User: What surface does this antibody Fv cover on Trichinella prefoldin subunit 2?

Target: MATDSEITPRQAAEILNRLQSEERAIAAKLNELKFERHEHKIIIERLEKMNGDRKAYRMIGGVLVEWTVAEVLPALRLKEQNLGDVLKVLAENLKEKKKECAEFLERNDLTEIPGISFKKINLKEG

Starting binder: VH: QVQLVQSGAEVKKPGASVKVSCKASGYDFDVFYINWVRQAPGQGLEWMGDIFPLFGRTQYDKKFQGRVTMTRDTSISTAYMELSRLRSDDTAVYYCARSLGPPYRPHGMDVWGQGTTVTVSS VL: DIQMTQSPSFLSASVGDRVTITCRASQGISNYLAWYQQKPEKAPKRLIYAADILQSGVPSRFSGSGSGTEFTLTISSLQPEDFATYYCQQLYSITGTFGQGTKLEIK

Predicted structure:
């Protein structure tokens, strides 16, 4: 494991690429779950307007099981709430990952250039 | 239905390795930590380490560092714990348990697997 | 490492009793504490997190309190199904240390 005081330009690029890849992974997952939460809200809103006795069907273990709207709604509401909690944690994780990336750049005298991963400022030449 | 289902009981000899699996269902496996906790017969709970499936990043208790490896396969929503160089005092029930969020969160482990008994004897 | 000490280690009580279990941390852990119930041959079940937030589906007779170094789990009126072993866990450090457990038995 290389220390921060003696990493090569290649090692620095590899570390930065990993950090940026992780940031993008968190951002992508956050967007995916936002979409899923939105779909749950839409379904819940529609089911809340239906008679609770109305039939609904759900796939469990490859078997189609008959439910009612009243039986399905609590599960959907819990799922929507759980997605909200996960989204809060992922948003915090994204903020922390962005800080980690910024600190790595600063500590290693690197400047992020749009469209390029990084370019080391050659202030020690000469 | 959120659940964690673990692989079956194992009997091992000292010096061998064991690999326990933990299959998740009913939730997004990638974004919850999977913890491994063991319990020797008649003893309390002992945290071994965790993994964040999105990245595969792990943290281990110092007691197990060098002997434990935690991995995951996100394509089948499954986490693994491998313990090597087994000793008789590694005889225990091994649990996987999910937790919401990174370290320094007050949530704890809300869903636990059923446990996997590992017996280490000559 | 943060040490977690539970007291008592064993407790005998009757149905209907008010029961208090204490967990003490070797350093301040704010409200980073969870309580678990474990019945024989079963996985633990989370009862309380963030020191005082009751898990959905857990009976209201269970409550948690405390912050810093001293925490309590209270069962206001003990029921037959509450005889189990109870664990606290600190969540302040990465390693998440458990207390040694409190076994609650019927008197």
């Amino acid at each position: 494991m290389a220390t921060d005081s003696e990493i090569t330009p290649r090692q620095a690029a590899e570390i930065l690429n990993r950090l940026q890849s992780e940031e993008r992974a968190i951002a992508a997952k956050l967007n995916e779950l936002k979409f899923e939460r939105h779909e749950h809200k839409i379904i819940i809103e529609r089911l809340e307007k239906m008679n609770g006795d109305r039939k609904a069907y759900r796939m469990i273990g490859g078997v189609l099981v008959e439910w009612t709207v009243a039986e399905v709604l609590p599960a959907l509401r819990l799922k929507e709430q759980n997605l909200g909690d996960v989204l809060k944690v992922l948003a915090e994780n994204l903020k922390e990952k962005k800080k980690e990336c910024a600190e790595f750049l600063e500590r290693n005298d690197l400047t992020e250039i749009p469209g390029i991963s990084f370019k080391k400022i050659n202030l020690k030449e000469g | 239905q959120v659940q964690l289902v673990q692989s079956g009981a194992e009997v091992k000899k000292p010096g061998a390795s064991v690999k326990v699996s933990c299959k998740a269902s009913g939730y997004d496996f990638d974004v919850f930590y999977i913890n491994w906790v063991r319990q020797a017969p008649g003893q309390g709970l002992e945290w071994m380490g965790d993994i964040f499936p999105l990245f595969g990043r792990t943290q281990y208790d110092k007691k197990f560092q060098g002997r434990v490896t935690m991995t995951r396969d996100t394509s089948i929503s499954t986490a693994y714990m491998e313990l090597s160089r087994l000793r008789s005092d590694d005889t225990a029930v091994y649990y996987c348990a999910r937790s919401l969020g990174p370290p320094y969160r007050p949530h704890g482990m809300d869903v636990w697997g059923q446990g996997t008994t590992v017996t280490v004897s000559s | 490492d943060i040490q977690m000490t539970q007291s008592p280690s064993f407790l005998s009580a009757s149905v209907g009793d008010r029961v208090t279990i204490t967990c003490r941390a070797s350093q301040g852990i704010s409200n980073y504490l969870a309580w678990y119930q474990q019945k024989p041959e079963k996985a633990p079940k989370r009862l309380i997190y963030a020191a005082d937030i009751l898990q959905s589906g857990v009976p209201s007779r269970f409550s948690g309190s405390g912050s810093g170094t001293e925490f309590t789990l209270t069962i206001s009126s003990l029921q037959p199904e509450d005889f189990a072993t109870y664990y606290c866990q600190q969540l302040y450090s990465i390693t998440g240390t458990f207390g040694q457990g409190t076994k609650l038995e019927i008197k």

Advisor: It covers a helical surface where hydrophobic I26, V89 and L90 lie among charged residues such as E22 and K29. All structures and binding outcomes here are predictions, with no measurements behind them. H: and L: mark the binder's heavy and light chains, and target residues have no prefix. Numbering is sequential along each chain.

User: Call the best design so far the reference. What's the binding outcome of the replacement H:R105N?

Advisor: A predicted reduction. H:R105, in CDR-H3, has no steady target partner, and the asparagine variant cannot be placed reliably, so contacts don't explain the loss.

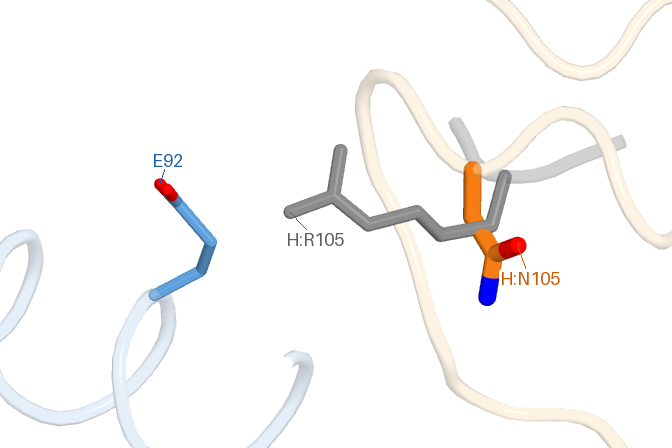
H:R105N beside target E92, with the old side chain gray, the new one orange and the target blue. These views use one predicted model apiece and draw its polar contacts as dashes; the text goes by what most predictions agree on, which may be fewer bonds.

User: Report the expected outcome of H:R57G+H:R105L.

Advisor: Likely impaired relative to the reference. H:R57, in CDR-H2, forms a salt bridge with E22, though it also lies near positive R18 and K97. Glycine cannot make that bridge, which may matter, but the new pose is uncertain and H:R105 changes too.

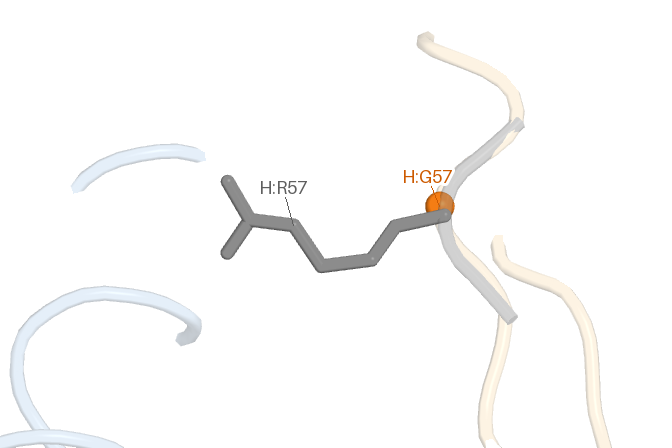
H:R57G, with the old binder laid onto the new pose.

User: Is H:F52S+H:R57Y a help, a hindrance, or neither?

Advisor: A hindrance, by prediction. H:F52, in CDR-H2, only grazes N93, while H:R57 pairs with E22. The variant has no dependable placement, and either replacement could be responsible.

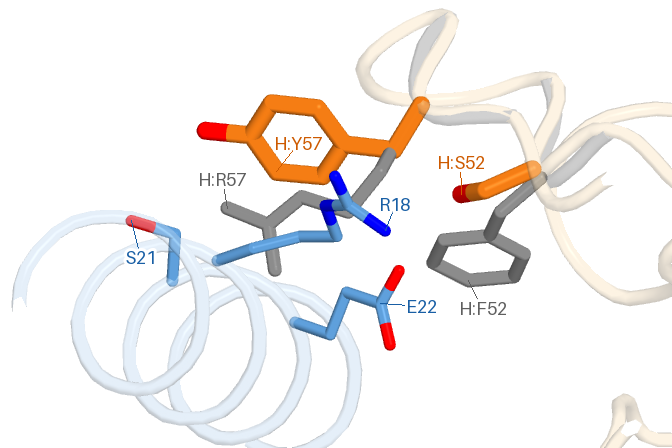
H:F52S+H:R57Y with target R18, S21 and E22, the old binder overlaid on the new pose.

User: Assume H:L54M is introduced. Is binding predicted to drop?

Advisor: Yes, it's predicted to drop. H:L54, in CDR-H2, rests against A25 and I26. Methionine's contacts are unresolved, but its longer, more flexible chain may fit this patch less snugly.

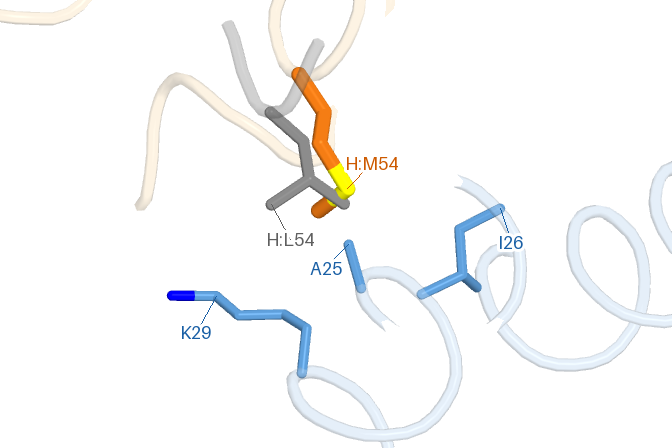
H:L54M with target A25, I26 and K29.

User: Claim: H:R105G+H:D110H and the reference bind about equally. True or false?

Advisor: False; the variant is predicted to bind worse. Neither original CDR-H3 residue touches the target consistently, and the new arrangement is unclear, so contacts offer no explanation.

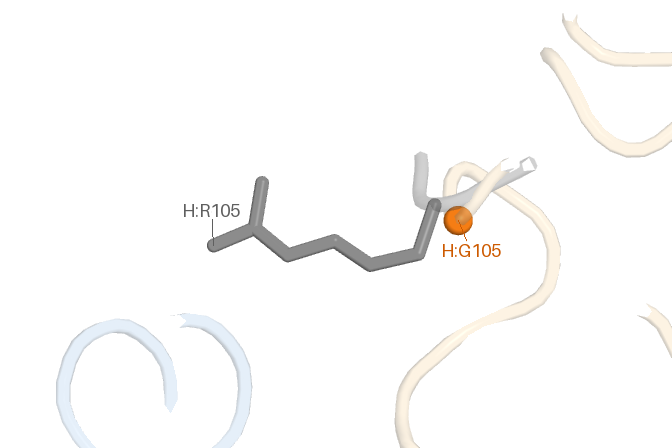
H:R105G, with the old binder superimposed on the new pose.

User: What's the outcome of H:L54Y?

Advisor: A reduction in predicted binding. No clear pose emerges, but tyrosine's ring may be too bulky for leucine's place against A25 and I26.

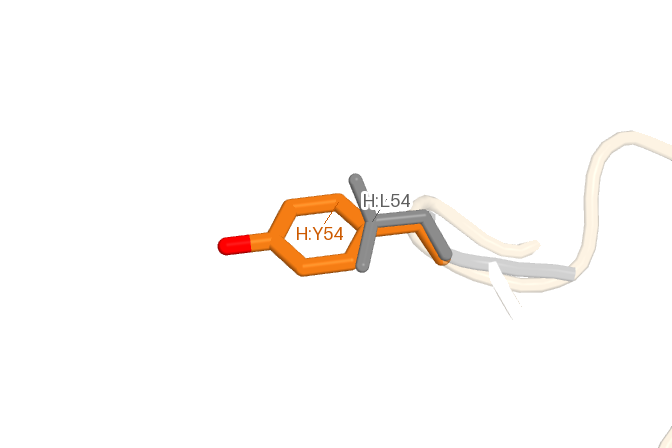
H:L54Y, with the old binder laid onto the new pose.

User: Give the expected result of H:L100Y+H:R105G.

Advisor: Likely impaired. H:L100, in CDR-H3, makes a hydrophobic contact with V89 that tyrosine might disturb. However, the variant's placement is doubtful, and this round also removes H:R105.

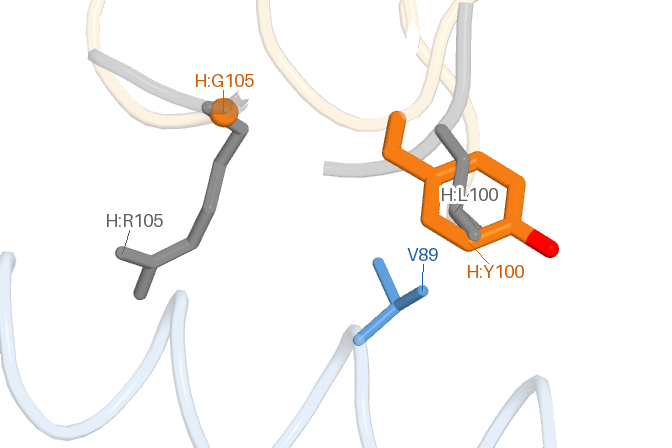
H:L100Y+H:R105G with target V89, the old binder overlaid on the new pose.

User: Your verdict on H:R57Y alone: help, hindrance, or neither?

Advisor: A predicted hindrance. Tyrosine's position is uncertain, but it cannot form arginine's salt bridge with E22. That suggests the bridge is worth more than any relief from repulsion by R18 and K97.

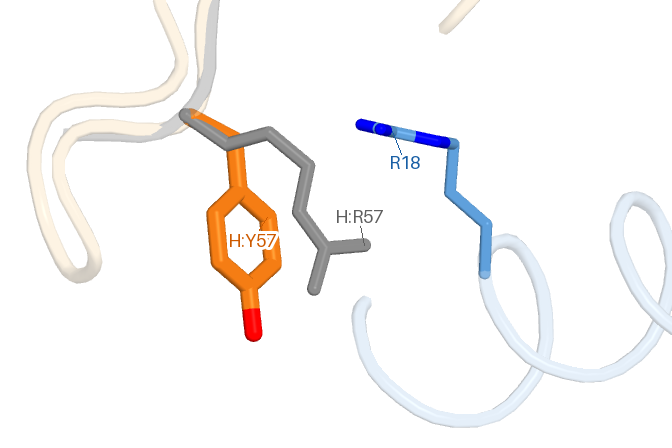
H:R57Y with target R18, the old binder superimposed on the new pose.

User: Suppose H:Y104K goes into the reference, still the starting design. Does predicted binding drop?

Advisor: No, it's predicted to rise greatly, and this variant becomes the reference. Neither tyrosine nor lysine at this CDR-H3 position holds a steady target contact, but neighbouring H:R105 gains a salt bridge with E96. The benefit may be indirect, through a loop arrangement that presents the arginine better.

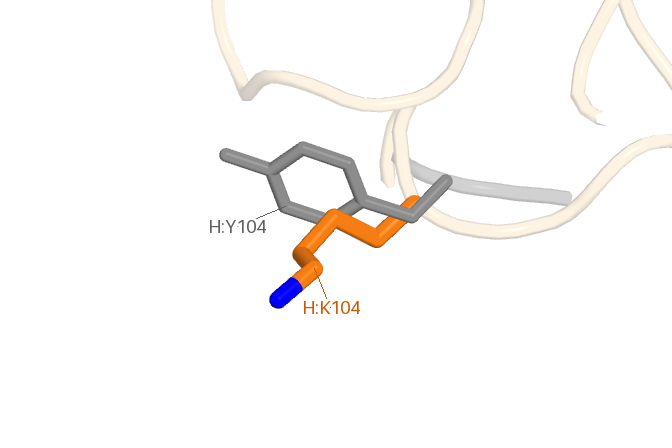
H:Y104K, with no target residue near enough to draw.

User: True or false: adding H:V31Q leaves binding about equal?

Advisor: False; predicted binding is far worse. In the new reference, H:V31 of CDR-H1 nestles among K29, L33, V86 and L90. The variant has no reliable pose, and glutamine is probably too long and polar for this largely hydrophobic spot.

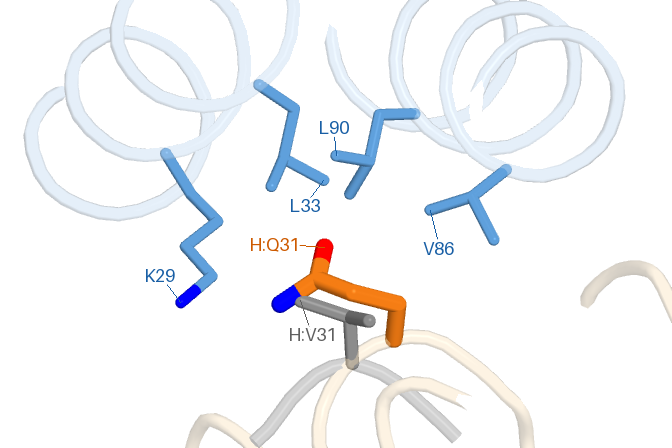
H:V31Q with target K29, L33, V86 and L90.

User: What does H:D30W+H:R57Y do to binding?

Advisor: It brings a large predicted reduction. H:D30, in CDR-H1, bridges to K29, as H:R57 does to E22. The new contacts are unclear, but neutral aromatic residues can preserve neither charge pair, a plausible reason for the loss.

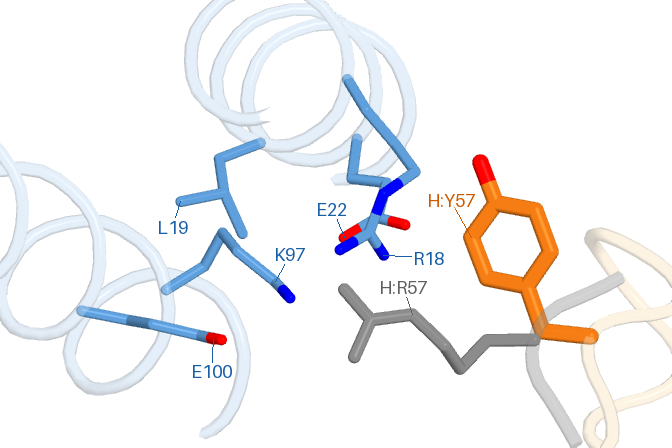
H:R57Y with target R18, L19, E22, K97 and E100.

User: Report the expected outcome of H:L54V+H:L100F.

Advisor: Likely severely impaired. In the reference, H:L54 touches A25, I26 and K29, while H:L100 lies against V86 and V89. Valine may fall short or phenylalanine may crowd the helix, but the pose is unsettled and the effects can't be separated.

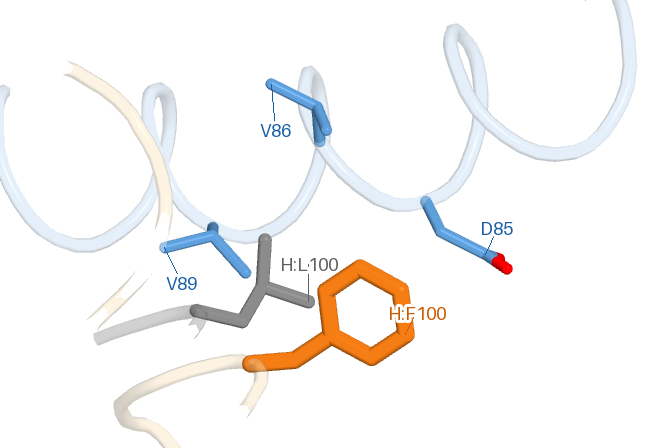
H:L100F with target D85, V86 and V89.

User: Would H:D28W+H:F55K help, hinder, or do neither?

Advisor: It's predicted to hinder greatly. H:D28, in CDR-H1, forms a salt bridge with K29 despite nearby negative E32, and H:F55, in CDR-H2, leans on E22 and I26. The variant can't be positioned with confidence; losing either the charge pair or the hydrophobic ring could contribute.

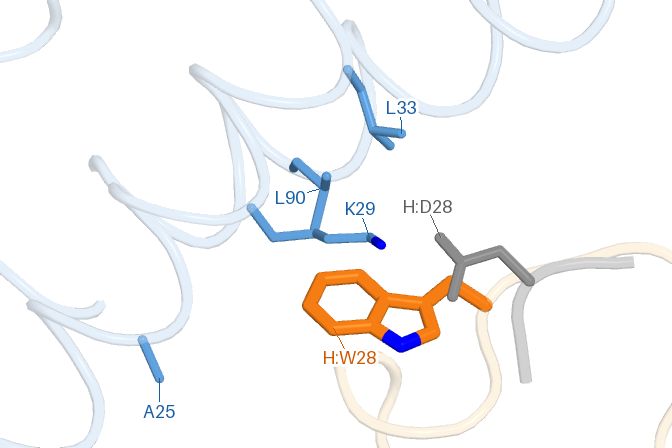
H:D28W with target A25, K29, L33 and L90.

User: With H:D30Y+H:R57E, is binding predicted to fall?

Advisor: Yes, it's predicted to fall sharply. H:Y30 lies against K29 but lacks aspartate's salt bridge, and H:E57 has no lasting contact where arginine pairs with E22. Packing seemingly can't make up for the lost bridges, though neither replacement is isolated.

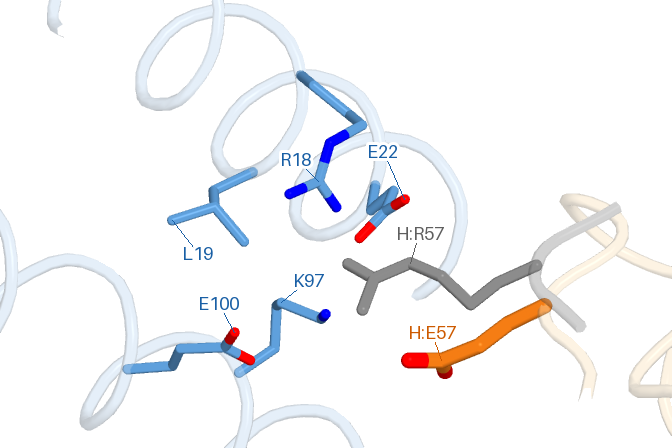
H:R57E with target R18, L19, E22, K97 and E100.

User: Claim: H:L54E binds about as well as the reference. True or false?

Advisor: False; it's modelled as far worse. No trustworthy pose results, but a carboxylate is probably a poor substitute for leucine against A25 and I26, even with K29 nearby.

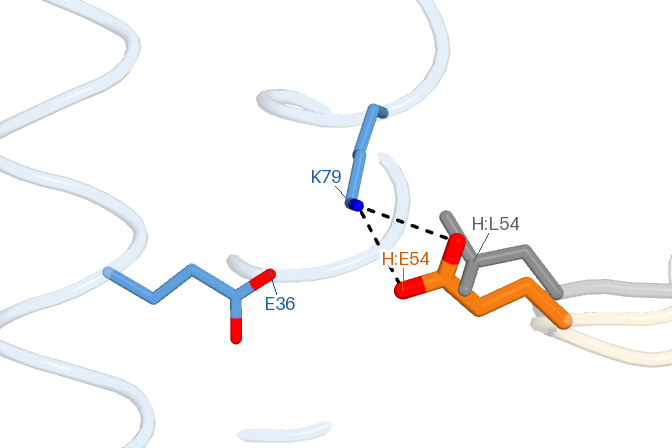
H:L54E with target E36 and K79, the old binder laid onto the new pose.

User: What's the binding outcome of H:F32Y+H:F55L?

Advisor: A predicted improvement, so both join H:Y104K in the reference. H:Y32, in CDR-H1, keeps phenylalanine's contact with V86, and H:L55 keeps those with E22 and I26. Meanwhile H:R57 gains packing against E22, and H:L54 loses touch with A25. A subtly better fit is plausible, but neither replacement can take the credit alone.

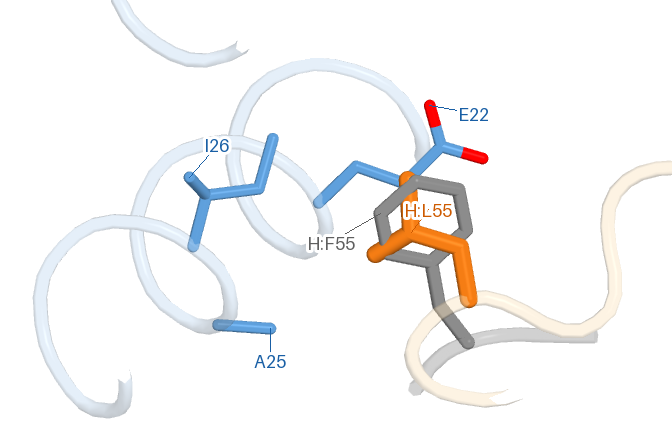
H:F55L with target E22, A25 and I26.

User: Report the expected outcome of H:L55K against that reference.

Advisor: Likely much impaired, so the reference stands. Leucine sits against E22 and I26, whereas the lysine variant finds no convincing placement. Hydrophobic cover for I26 seems to matter more than a possible charge pair with E22.

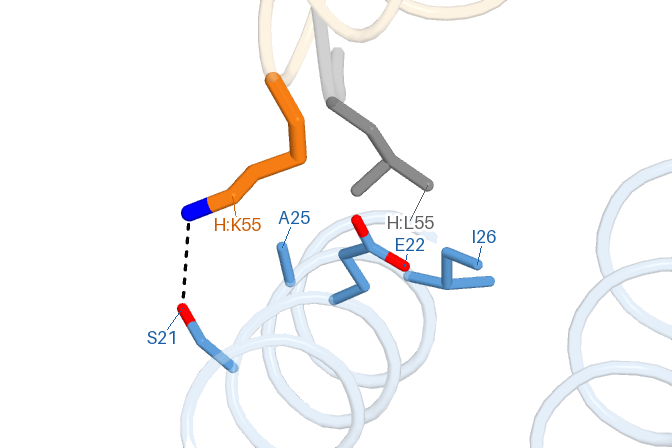
H:L55K with target S21, E22, A25 and I26.

User: Which design ranks highest overall?

Advisor: H:F32Y+H:F55L+H:Y104K, which has a confidently modelled interface and is predicted to bind far better than the start.

Its sequence: VH: QVQLVQSGAEVKKPGASVKVSCKASGYDFDVYYINWVRQAPGQGLEWMGDIFPLLGRTQYDKKFQGRVTMTRDTSISTAYMELSRLRSDDTAVYYCARSLGPPKRPHGMDVWGQGTTVTVSS VL: DIQMTQSPSFLSASVGDRVTITCRASQGISNYLAWYQQKPEKAPKRLIYAADILQSGVPSRFSGSGSGTEFTLTISSLQPEDFATYYCQQLYSITGTFGQGTKLEIK

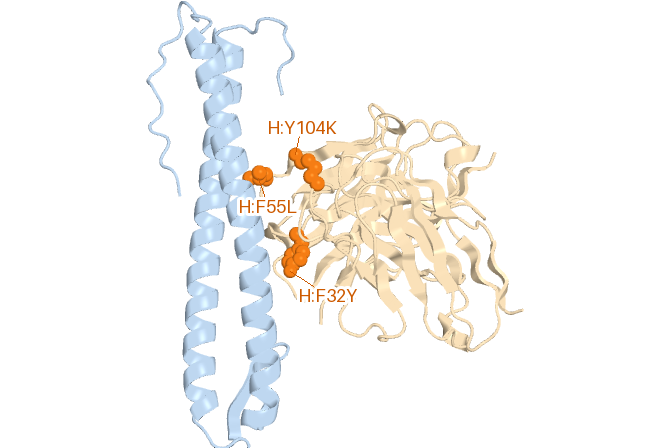
The whole final complex, target pale blue and binder pale orange, with side chains that differ from the start as orange spheres.

User: What does this target want from a binder?

Advisor: The predictions favor a hydrophobic centre flanked by salt bridges, all from the heavy chain. Small, nonpolar H:V31 fits among K29, L33, V86 and L90, with aromatic H:Y32 against V86. Leucines supply further packing: H:L54 on I26 and K29, H:L55 on E22 and I26, and H:L100 on D85, V86 and V89.

Around them, acidic H:D28 and H:D30 pair with K29, H:R57 pairs with E22, and H:R105 with E92 and E96. Lysine is favored over tyrosine at H:104 despite having no steady contact itself.

The predictions argue against putting polar or charged side chains in the centre, as in H:V31Q, H:L54E and H:L55K, exchanging H:L54 for methionine or tyrosine, and giving up either arginine. Aromatic residues at H:28, H:30 and H:100 also look unfavorable, though that evidence comes only from paired replacements.